# Replacements in an antibody Fv directed at an Rv3369-family enzyme

The target is a PPOX class probable F420-dependent enzyme of the Rv3369 family, from Actinomycetes.

Target sequence: MVTFEQTAQFRRRIADTIVWLTTVTSTGKPAPKPVWFVFDGESFLIFSEPGALKMKHIDANPNVALHFNIAPDGEDVLVVSGTAEVVPDVLPSTAPGYLDKYEAHYPRIGHDRDSVDATYSAAIRVTPTRSWGF

Starting Fv, with heavy (HC) and light (LC) chains each numbered sequentially: VH: QVQLVQSGAEVKKPGSSVKVSCKAFGGTFSNYAFSWVRQAPGQGLEWMGRIIALAGVTNYAQKFQGRVTLIADKSTNTAYMELSSLRSEDTAVYYCAGRITFTPKWSRDIWGQGTMVTVSS VL: DIQMTQSPSSLSASVGDRVTITCRASQGVVKALAWYQQKPEKAPKSLIYAASNLDSGVPSRFSGSGSGTDFTLTISSLQPEDFATYYCQQAYYLPRTFGGGTKVEIK

Predicted structure:
């Protein structure tokens, strides 16, 4: 891992549909989950149900990792580590770029704008600190 | 830093409505969530609802659902709280509080000075 | 709705004393917990956000700690200007909810 930099690879990968958020359980175990995200130029925004286990993990240990799916040929590897915090008063519908990126997918998952805001009301900000990739 | 200035005290009859204004000075109005909190005489703080100014998205405490309407008017940098079907139990000081959203820091609330609303027959 | 139980409801202390106020949430609110100070006939003032972060301009004798369900506000050396009522608020679930308040009186 090296100091995080917004490389050309990174800028391309923020268009990906999902990223894998790895949190640490109370017993020190990694727990990866695929999540939707946006990047606002400084940090990632991820939205969760308030009762989800990842929220308890972040509360106890804010250290997280984000990794992207690799290309089919095993290339385009990117891993970002950082710290997570919960931020109030941030919703999927009000986060810059979130609706543009995801709203067309809401019907497929049985949601609309209002129900996504109501269901995924816990906003997580991940501040990147280090990364590596090829 | 934003400063919030609220409208003056009001005396209302039961069954009427009140609309309290909260004008923001400084900062960028659209970057704020505005919460409304009331305090009856001698009592604690009670959260009523919140509006996110950028998109007008609101959430209300269930106790006030159907009676409260929150508005964010970007053209005048003013948030409003309207409470209808007033009762004597609605006698309170009504506060607005602003919190920056979309910042890398989880921000503090800035509070208005409060607006006394008295409901009496 | 998340109940916020604040203790004690009131206390008396002398200038220079260490004061501890607690706040317990009925469900985990992670670190989405704020503390406010309110003096008589004044609006509340923000002291602490995110459980432990001191707001700008707040004296360093104030500190906050905790996560999940159990939170503490500490005043390390009480000053005459610190007599006030203190409130916690959880900002994780909607509706937001306040603790019942703790009145701090100077002897």
């Amino acid at each position: 891992m090296v100091t995080f930099e917004q490389t050309a690879q990174f800028r391309r990968r923020i268009a990906d549909t999902i990223v894998w958020l790895t949190t640490v359980t109370s017993t020190g175990k990694p727990a990866p989950k695929p999540v939707w995200f946006v990047f606002d130029g400084e940090s990632f925004l991820i939205f969760s149900e308030p009762g989800a286990l990842k929220m308890k993990h972040i509360d106890a240990n804010p250290n997280v990792a984000l990794h992207f799916n690799i290309a089919p040929d095993g290339e385009d590897v990117l891993v970002v580590s950082g710290t997570a915090e919960v931020v109030p008063d941030v919703l999927p519908s009000t986060a810059p770029g979130y609706l543009d990126k995801y709203e067309a997918h809401y019907p497929r998952i049985g949601h609309d704008r209002d129900s996504v805001d109501a269901t995924y009301s816990a906003a997580i900000r991940v501040t990147p600190t280090r990364s590596w990739g090829f | 830093q934003v400063q919030l200035v609220q409208s003056g005290a009001e005396v209302k009859k039961p069954g009427s409505s009140v609309k309290v204004s909260c004008k923001a000075f400084g900062g960028t109005f659209s970057n704020y969530a505005f919460s409304w909190v009331r305090q009856a005489p001698g009592q604690g703080l009670e959260w009523m609802g919140r509006i996110i100014a950028l998109a007008g998205v609101t959430n209300y405490a269930q106790k006030f659902q159907g009676r409260v309407t929150l508005i964010a008017d970007k053209s005048t940098n003013t948030a409003y709280m309207e409470l209808s079907s007033l009762r004597s139990e609605d006698t309170a000081v009504y506060y607005c509080a602003g919190r920056i959203t979309f910042t890398p820091k989880w921000s503090r609330d800035i509070w208005g000075q409060g607006t006394m609303v008295t409901v009496s027959s | 709705d998340i109940q916020m139980t604040q203790s004690p409801s009131s206390l008396s202390a002398s200038v220079g004393d260490r004061v501890t106020i607690t706040c317990r949430a009925s469900q985990g609110v992670v670190k989405a917990l704020a503390w406010y100070q309110q003096k008589p006939e004044k609006a509340p003032k923000s002291l602490i956000y995110a459980a432990s972060n001191l707001d700008s301009g707040v004296p360093s004798r104030f500190s906050g700690s905790g996560s999940g369900t159990d939170f503490t506000l500490t005043i390390s050396s009480l000053q005459p200007e610190d007599f006030a009522t203190y409130y916690c608020q959880q900002a994780y679930y909607l509706p937001r909810t306040f603790g019942g308040g703790t009145k701090v009186e100077i002897k």

All structures here are computed, and every statement about binding is a prediction drawn from a modeled interface, not a measurement.

## HC p.Ile52Val and LC p.Tyr92Lys

This variant scores far below the parent, here the starting Fv, and is discarded. In the parent, HC Ile52 in CDR-H2 rests against target Leu91 and Thr94. LC Tyr92 in CDR-L3 hydrogen-bonds to the backbone of target Pro50 and contacts Pro50, Met55, Val86 and Ala122. The variant cannot be placed reliably, but a charge may suit that largely nonpolar patch poorly.

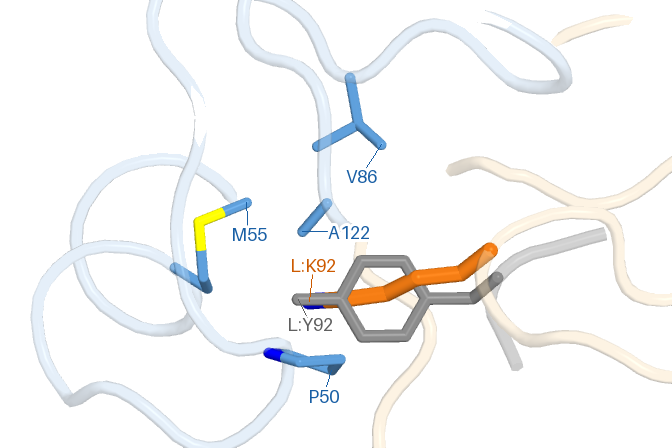
LC p.Tyr92Lys, superposed on the parent pose near target Pro50, Met55, Val86 and Ala122 (old side chain gray, new orange, target blue). These views use one predicted model apiece and draw its polar contacts as dashes; only those that persist from model to model count as bonds in the text.

## HC p.Phe102Leu and HC p.Lys105Gly

These CDR-H3 replacements are predicted to be neutral, so the parent stays. HC Leu102 only grazes target Thr94 and Pro96, which phenylalanine contacts firmly, and HC Gly105, like lysine, is marginal to the interface. Backbone hydrogen bonds from HC Pro104 to target Arg125 and LC Gly68 to target Asp59 disappear, while LC Lys31 gains one to Asp59.

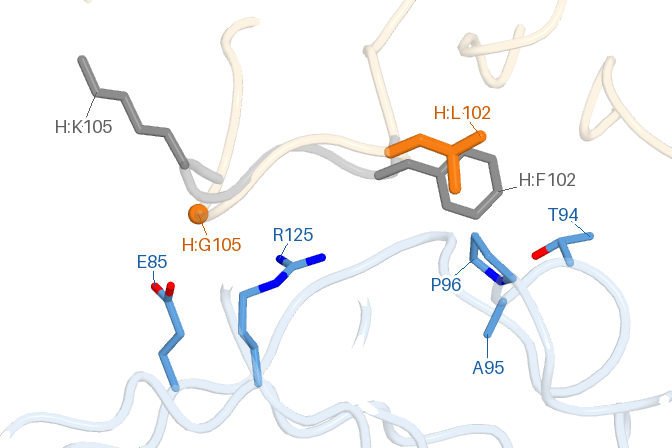
HC p.Phe102Leu and p.Lys105Gly with target Glu85, Thr94, Pro96 and Arg125.

## HC p.Ile52Leu, LC p.Val30Arg, LC p.Tyr93Phe and LC p.Arg96Met

The combination is predicted to be strongly deleterious and is dropped. No dependable pose emerges. Besides altering HC Ile52 and the contact of LC Tyr93 with target Pro50, it removes the salt bridge between LC Arg96 and target Asp89. It also puts a long cation in CDR-L1, where LC Val30 meets target Asp59 and Val86, possibly crowding that site.

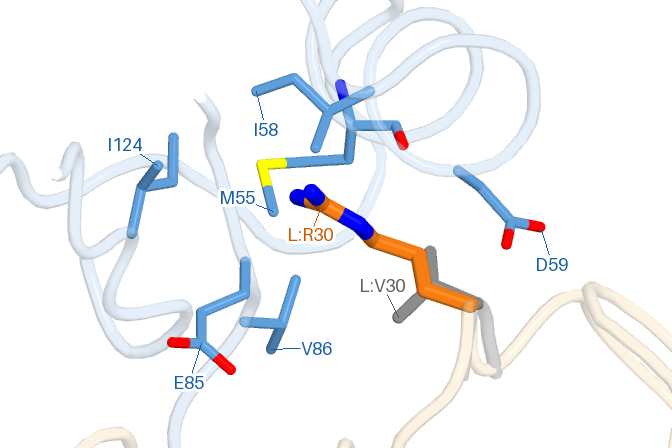
LC p.Val30Arg, superposed on the parent pose near target Met55, Asp59 and Val86.

## HC p.Phe102Leu and LC p.Ala32Val

The variant scores level with the parent, which is retained. LC Val32 in CDR-L1 reaches target Val86 and Pro88, whereas alanine makes no lasting contact. HC Leu102 keeps target Pro96 but loses Thr94, and the LC Gly68 hydrogen bond goes. Gains and losses may cancel.

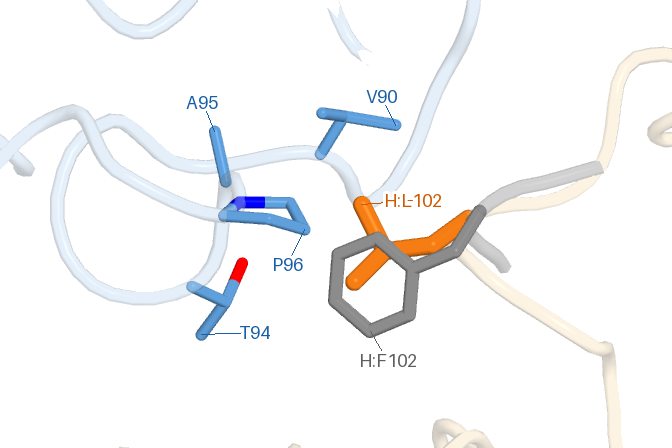
HC p.Phe102Leu with target Val90, Thr94, Ala95 and Pro96.

## HC p.Gly56Asp, HC p.Thr101Val and HC p.Lys105Gly

A deleterious effect is predicted, and the set is not kept. HC position 56 in CDR-H2 stays clear of the target, and HC Val101 in CDR-H3 lies against target Asp89 as threonine does. The backbone hydrogen bonds shift as in the earlier Gly105 variant. In addition, HC Val57 loses target Leu91, which may contribute to the decline.

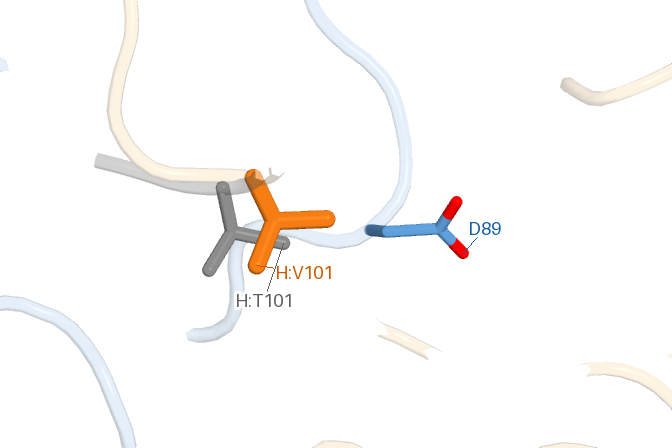
HC p.Thr101Val with target Asp89.

## HC p.Lys105Ile and LC p.Tyr93Ser

This pair scores far below the parent and is set aside. Its binding mode is unresolved. HC Lys105 only brushes target Arg125, but LC Tyr93 lies against target Pro50. Aromatic rings pair well with proline, and serine probably cannot supply that surface, although the two replacements are not tested separately.

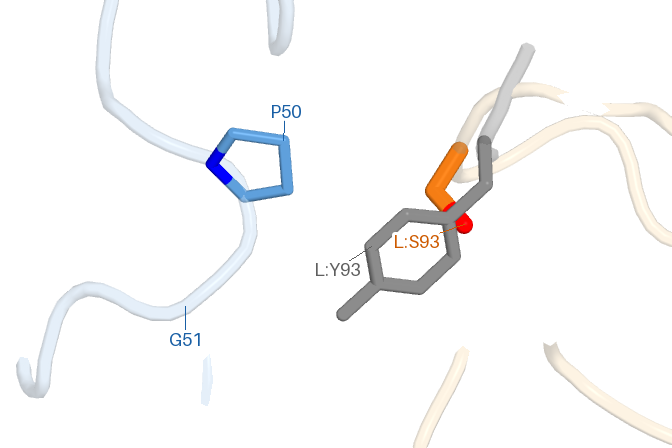
LC p.Tyr93Ser with target Pro50 and Gly51.

## HC p.Ala55Gly, HC p.Thr101Val, HC p.Lys105Gly and LC p.Ala91Leu

Together these replacements are predicted to be beneficial, and the variant becomes the parent. LC Leu91 in CDR-L3 keeps alanine's contact with target Pro88 while offering more nonpolar surface. HC Gly55 gives up a faint touch on target Thr94, HC Val101 still meets target Asp89, and HC Gly105 stays peripheral, with the same backbone bond shifts as before. Since Val101 and Gly105 also occur in a deleterious variant, the gain may come from LC Leu91 or HC Gly55, but neither is isolated.

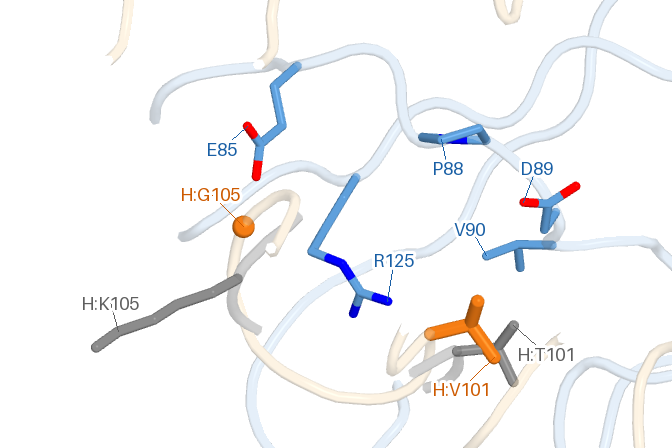
HC p.Thr101Val and p.Lys105Gly with target Glu85, Pro88, Asp89 and Arg125.

## HC p.Ile52Phe, HC p.Phe102Val, HC p.Gly105Glu and LC p.Lys31Pro

The variant scores far below the new parent and is rejected. The model finds no convincing placement. Proline in CDR-L1 cannot reproduce the salt bridge and hydrogen bonds of LC Lys31 with target Asp59. HC Phe52 may be too bulky beside target Asp89, Leu91 and Thr94, HC Val102 too short for target Pro96, and HC Glu105 repelled by target Glu85.

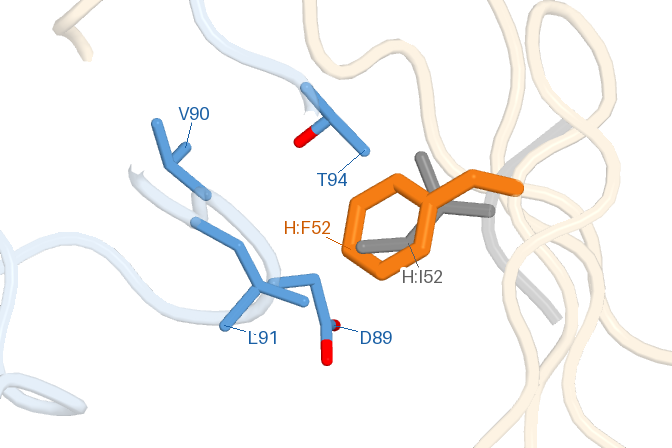
HC p.Ile52Phe, superposed on the parent pose near target Asp89, Leu91 and Thr94.

## HC p.Arg50Tyr and LC p.Val30Ala

The prediction is strongly deleterious, leaving the parent in place. HC Arg50 in CDR-H2 forms a salt bridge with target Asp89 that tyrosine cannot, and LC Ala30 offers less surface to target Asp59 and Val86. Either loss could explain why no reliable complex is obtained.

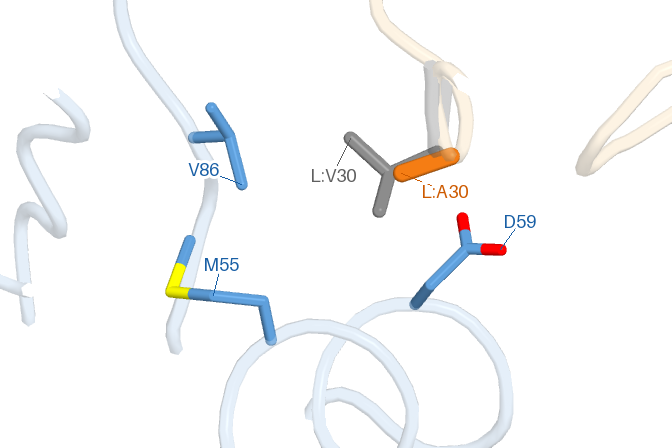
LC p.Val30Ala, superposed on the parent pose near target Met55, Asp59 and Val86.

## HC p.Ala33Tyr, LC p.Lys31Leu, LC p.Leu91Arg and LC p.Arg96Lys

Scoring far below the parent, this variant is not carried forward. Its orientation is uncertain. HC Ala33 in CDR-H1 sits against target Asp89, probably with little room for tyrosine. LC Leu31 cannot pair with target Asp59, LC Arg91 brings charge to nonpolar target Pro88, and LC Lys96 keeps a cation for Asp89 but changes its geometry.

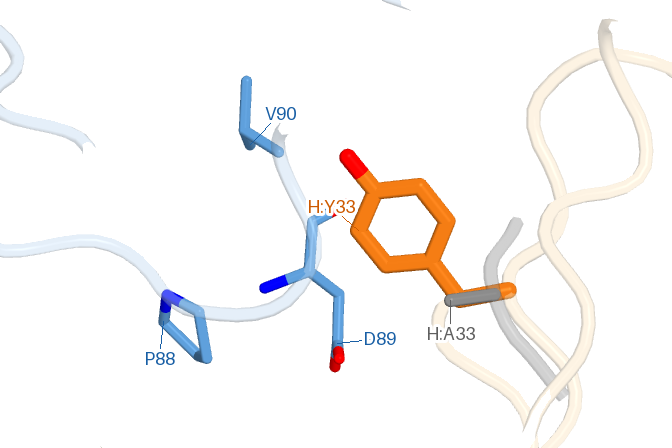
HC p.Ala33Tyr, superposed on the parent pose near target Pro88, Asp89 and Val90.

## HC p.Ala33Asn and HC p.Arg99Leu

These replacements are predicted to be strongly deleterious, and the parent stands. HC Arg99 in CDR-H3 both contacts target Pro88 and forms a salt bridge with Asp89. Leucine removes that charge while HC Asn33 adds bulk beside the same aspartate, plausibly explaining the lack of a well-defined pose.

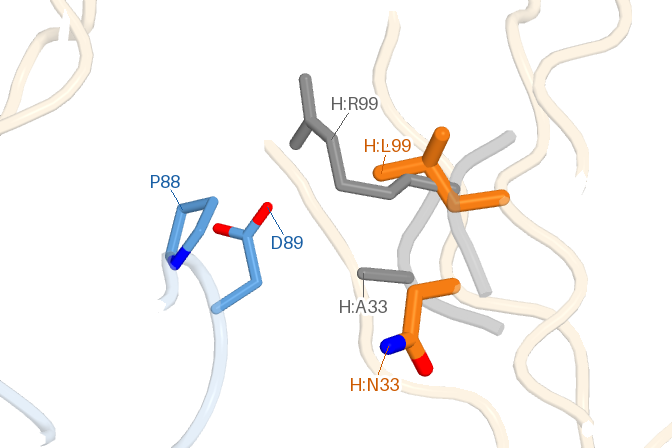
HC p.Arg99Leu and p.Ala33Asn, superposed on the parent pose near target Pro88 and Asp89.

## HC p.Ala53Val and LC p.Ala32Val

This variant scores above the parent and succeeds it. LC Val32 again adds nonpolar contact with target Val86 and Pro88, although LC Lys31 loses its backbone hydrogen bond to target Asp59. HC position 53 in CDR-H2 has no persistent contact before or after. Val32 is the more obvious contributor, but its earlier pairing is neutral, so the attribution is tentative.

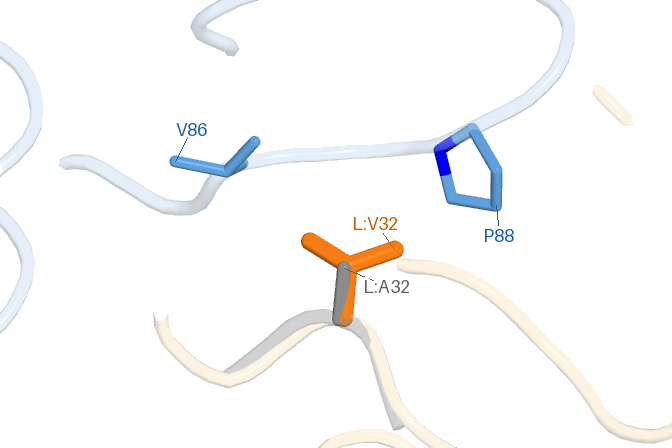
LC p.Ala32Val with target Val86 and Pro88.

## HC p.Phe102Leu, LC p.Tyr92Leu and LC p.Arg96His

A beneficial effect is predicted, and all three replacements enter the parent. HC Leu102 adds target Val90 to the Pro96 contact, a good chemical match for an aliphatic side chain. Yet LC Leu92 retains only its nonpolar contact with target Pro50, losing the hydrogen bond, Val86 and Ala122. LC His96 merely grazes target Asp89, without a salt bridge. The contacts do not readily explain the gain.

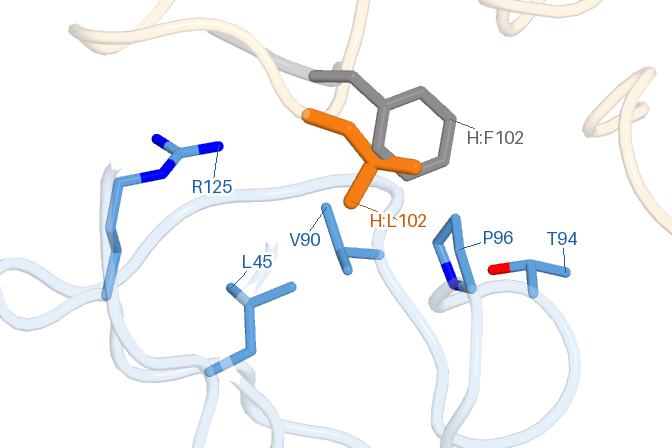
HC p.Phe102Leu with target Leu45, Val90, Thr94 and Pro96.

## HC p.Ala33Thr, HC p.Pro104Phe, LC p.Leu91Ala and LC p.Leu92Asp

The set scores far below the parent and is abandoned. No trustworthy pose is found. HC Thr33 may crowd target Asp89, and replacing HC Pro104, which contacts target Glu42, may reshape CDR-H3. LC Ala91 offers target Pro88 less surface, while LC Asp92 presents a charge to target Pro50.

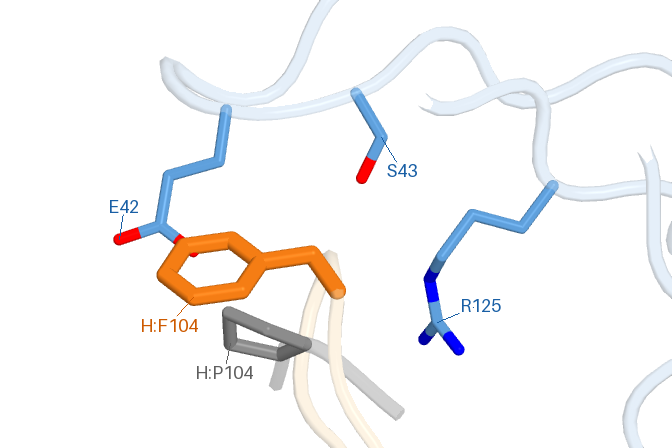
HC p.Pro104Phe, superposed on the parent pose near target Glu42, Ser43 and Arg125.

## HC p.Gly56Asp and LC p.Asn53Thr

The pair is predicted to be neutral and is not adopted. Neither HC position 56 nor LC position 53, in CDR-L2, engages the target consistently before or after replacement. Asp56 thus appears tolerated in this parent.

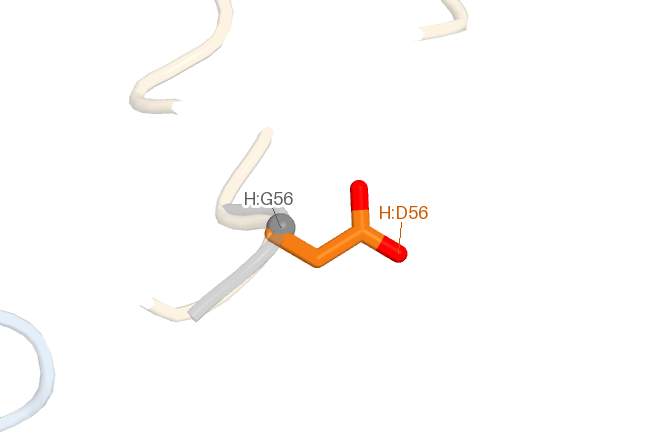
HC p.Gly56Asp, with no target residue close enough to be drawn.

## The resulting design and the target's preferences

The best design scores far above the starting Fv and has a confidently predicted interface. It carries HC p.Ala53Val, p.Ala55Gly, p.Thr101Val, p.Phe102Leu and p.Lys105Gly, with LC p.Ala32Val, p.Ala91Leu, p.Tyr92Leu and p.Arg96His.

Final sequences: VH: QVQLVQSGAEVKKPGSSVKVSCKAFGGTFSNYAFSWVRQAPGQGLEWMGRIIVLGGVTNYAQKFQGRVTLIADKSTNTAYMELSSLRSEDTAVYYCAGRIVLTPGWSRDIWGQGTMVTVSS VL: DIQMTQSPSSLSASVGDRVTITCRASQGVVKVLAWYQQKPEKAPKSLIYAASNLDSGVPSRFSGSGSGTDFTLTISSLQPEDFATYYCQQLLYLPHTFGGGTKVEIK

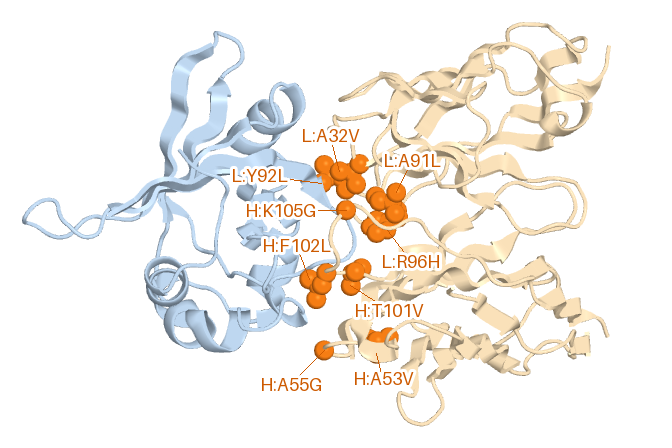
The final complex, with the target pale blue, the binder pale orange and side chains that differ from the start as orange spheres.

Although no replacement is tested alone, the predictions favor cations at the target's two contacted aspartates: HC Arg50 and Arg99 for loop residue Asp89, and LC Lys31 for helical Asp59. The third arginine at Asp89, LC Arg96, appears dispensable. The HC Thr103 backbone supplies a hydrogen bond to target Arg125.

Elsewhere they favor nonpolar side chains of moderate size: LC Val30, Val32 and Leu91 around target Val86 and Pro88, HC Ile52 and Val57 at target Leu91 and Thr94, and HC Leu102 at target Val90 and Pro96. HC Trp106 covers target Val87 and Pro88, while LC Leu92 and Tyr93 cover target Pro50.

The predictions weigh against enlarging HC Ala33, altering HC Ile52, removing the three retained cations, or introducing charge at LC positions 30, 91 and 92. Every variant containing such a change scores far below its parent.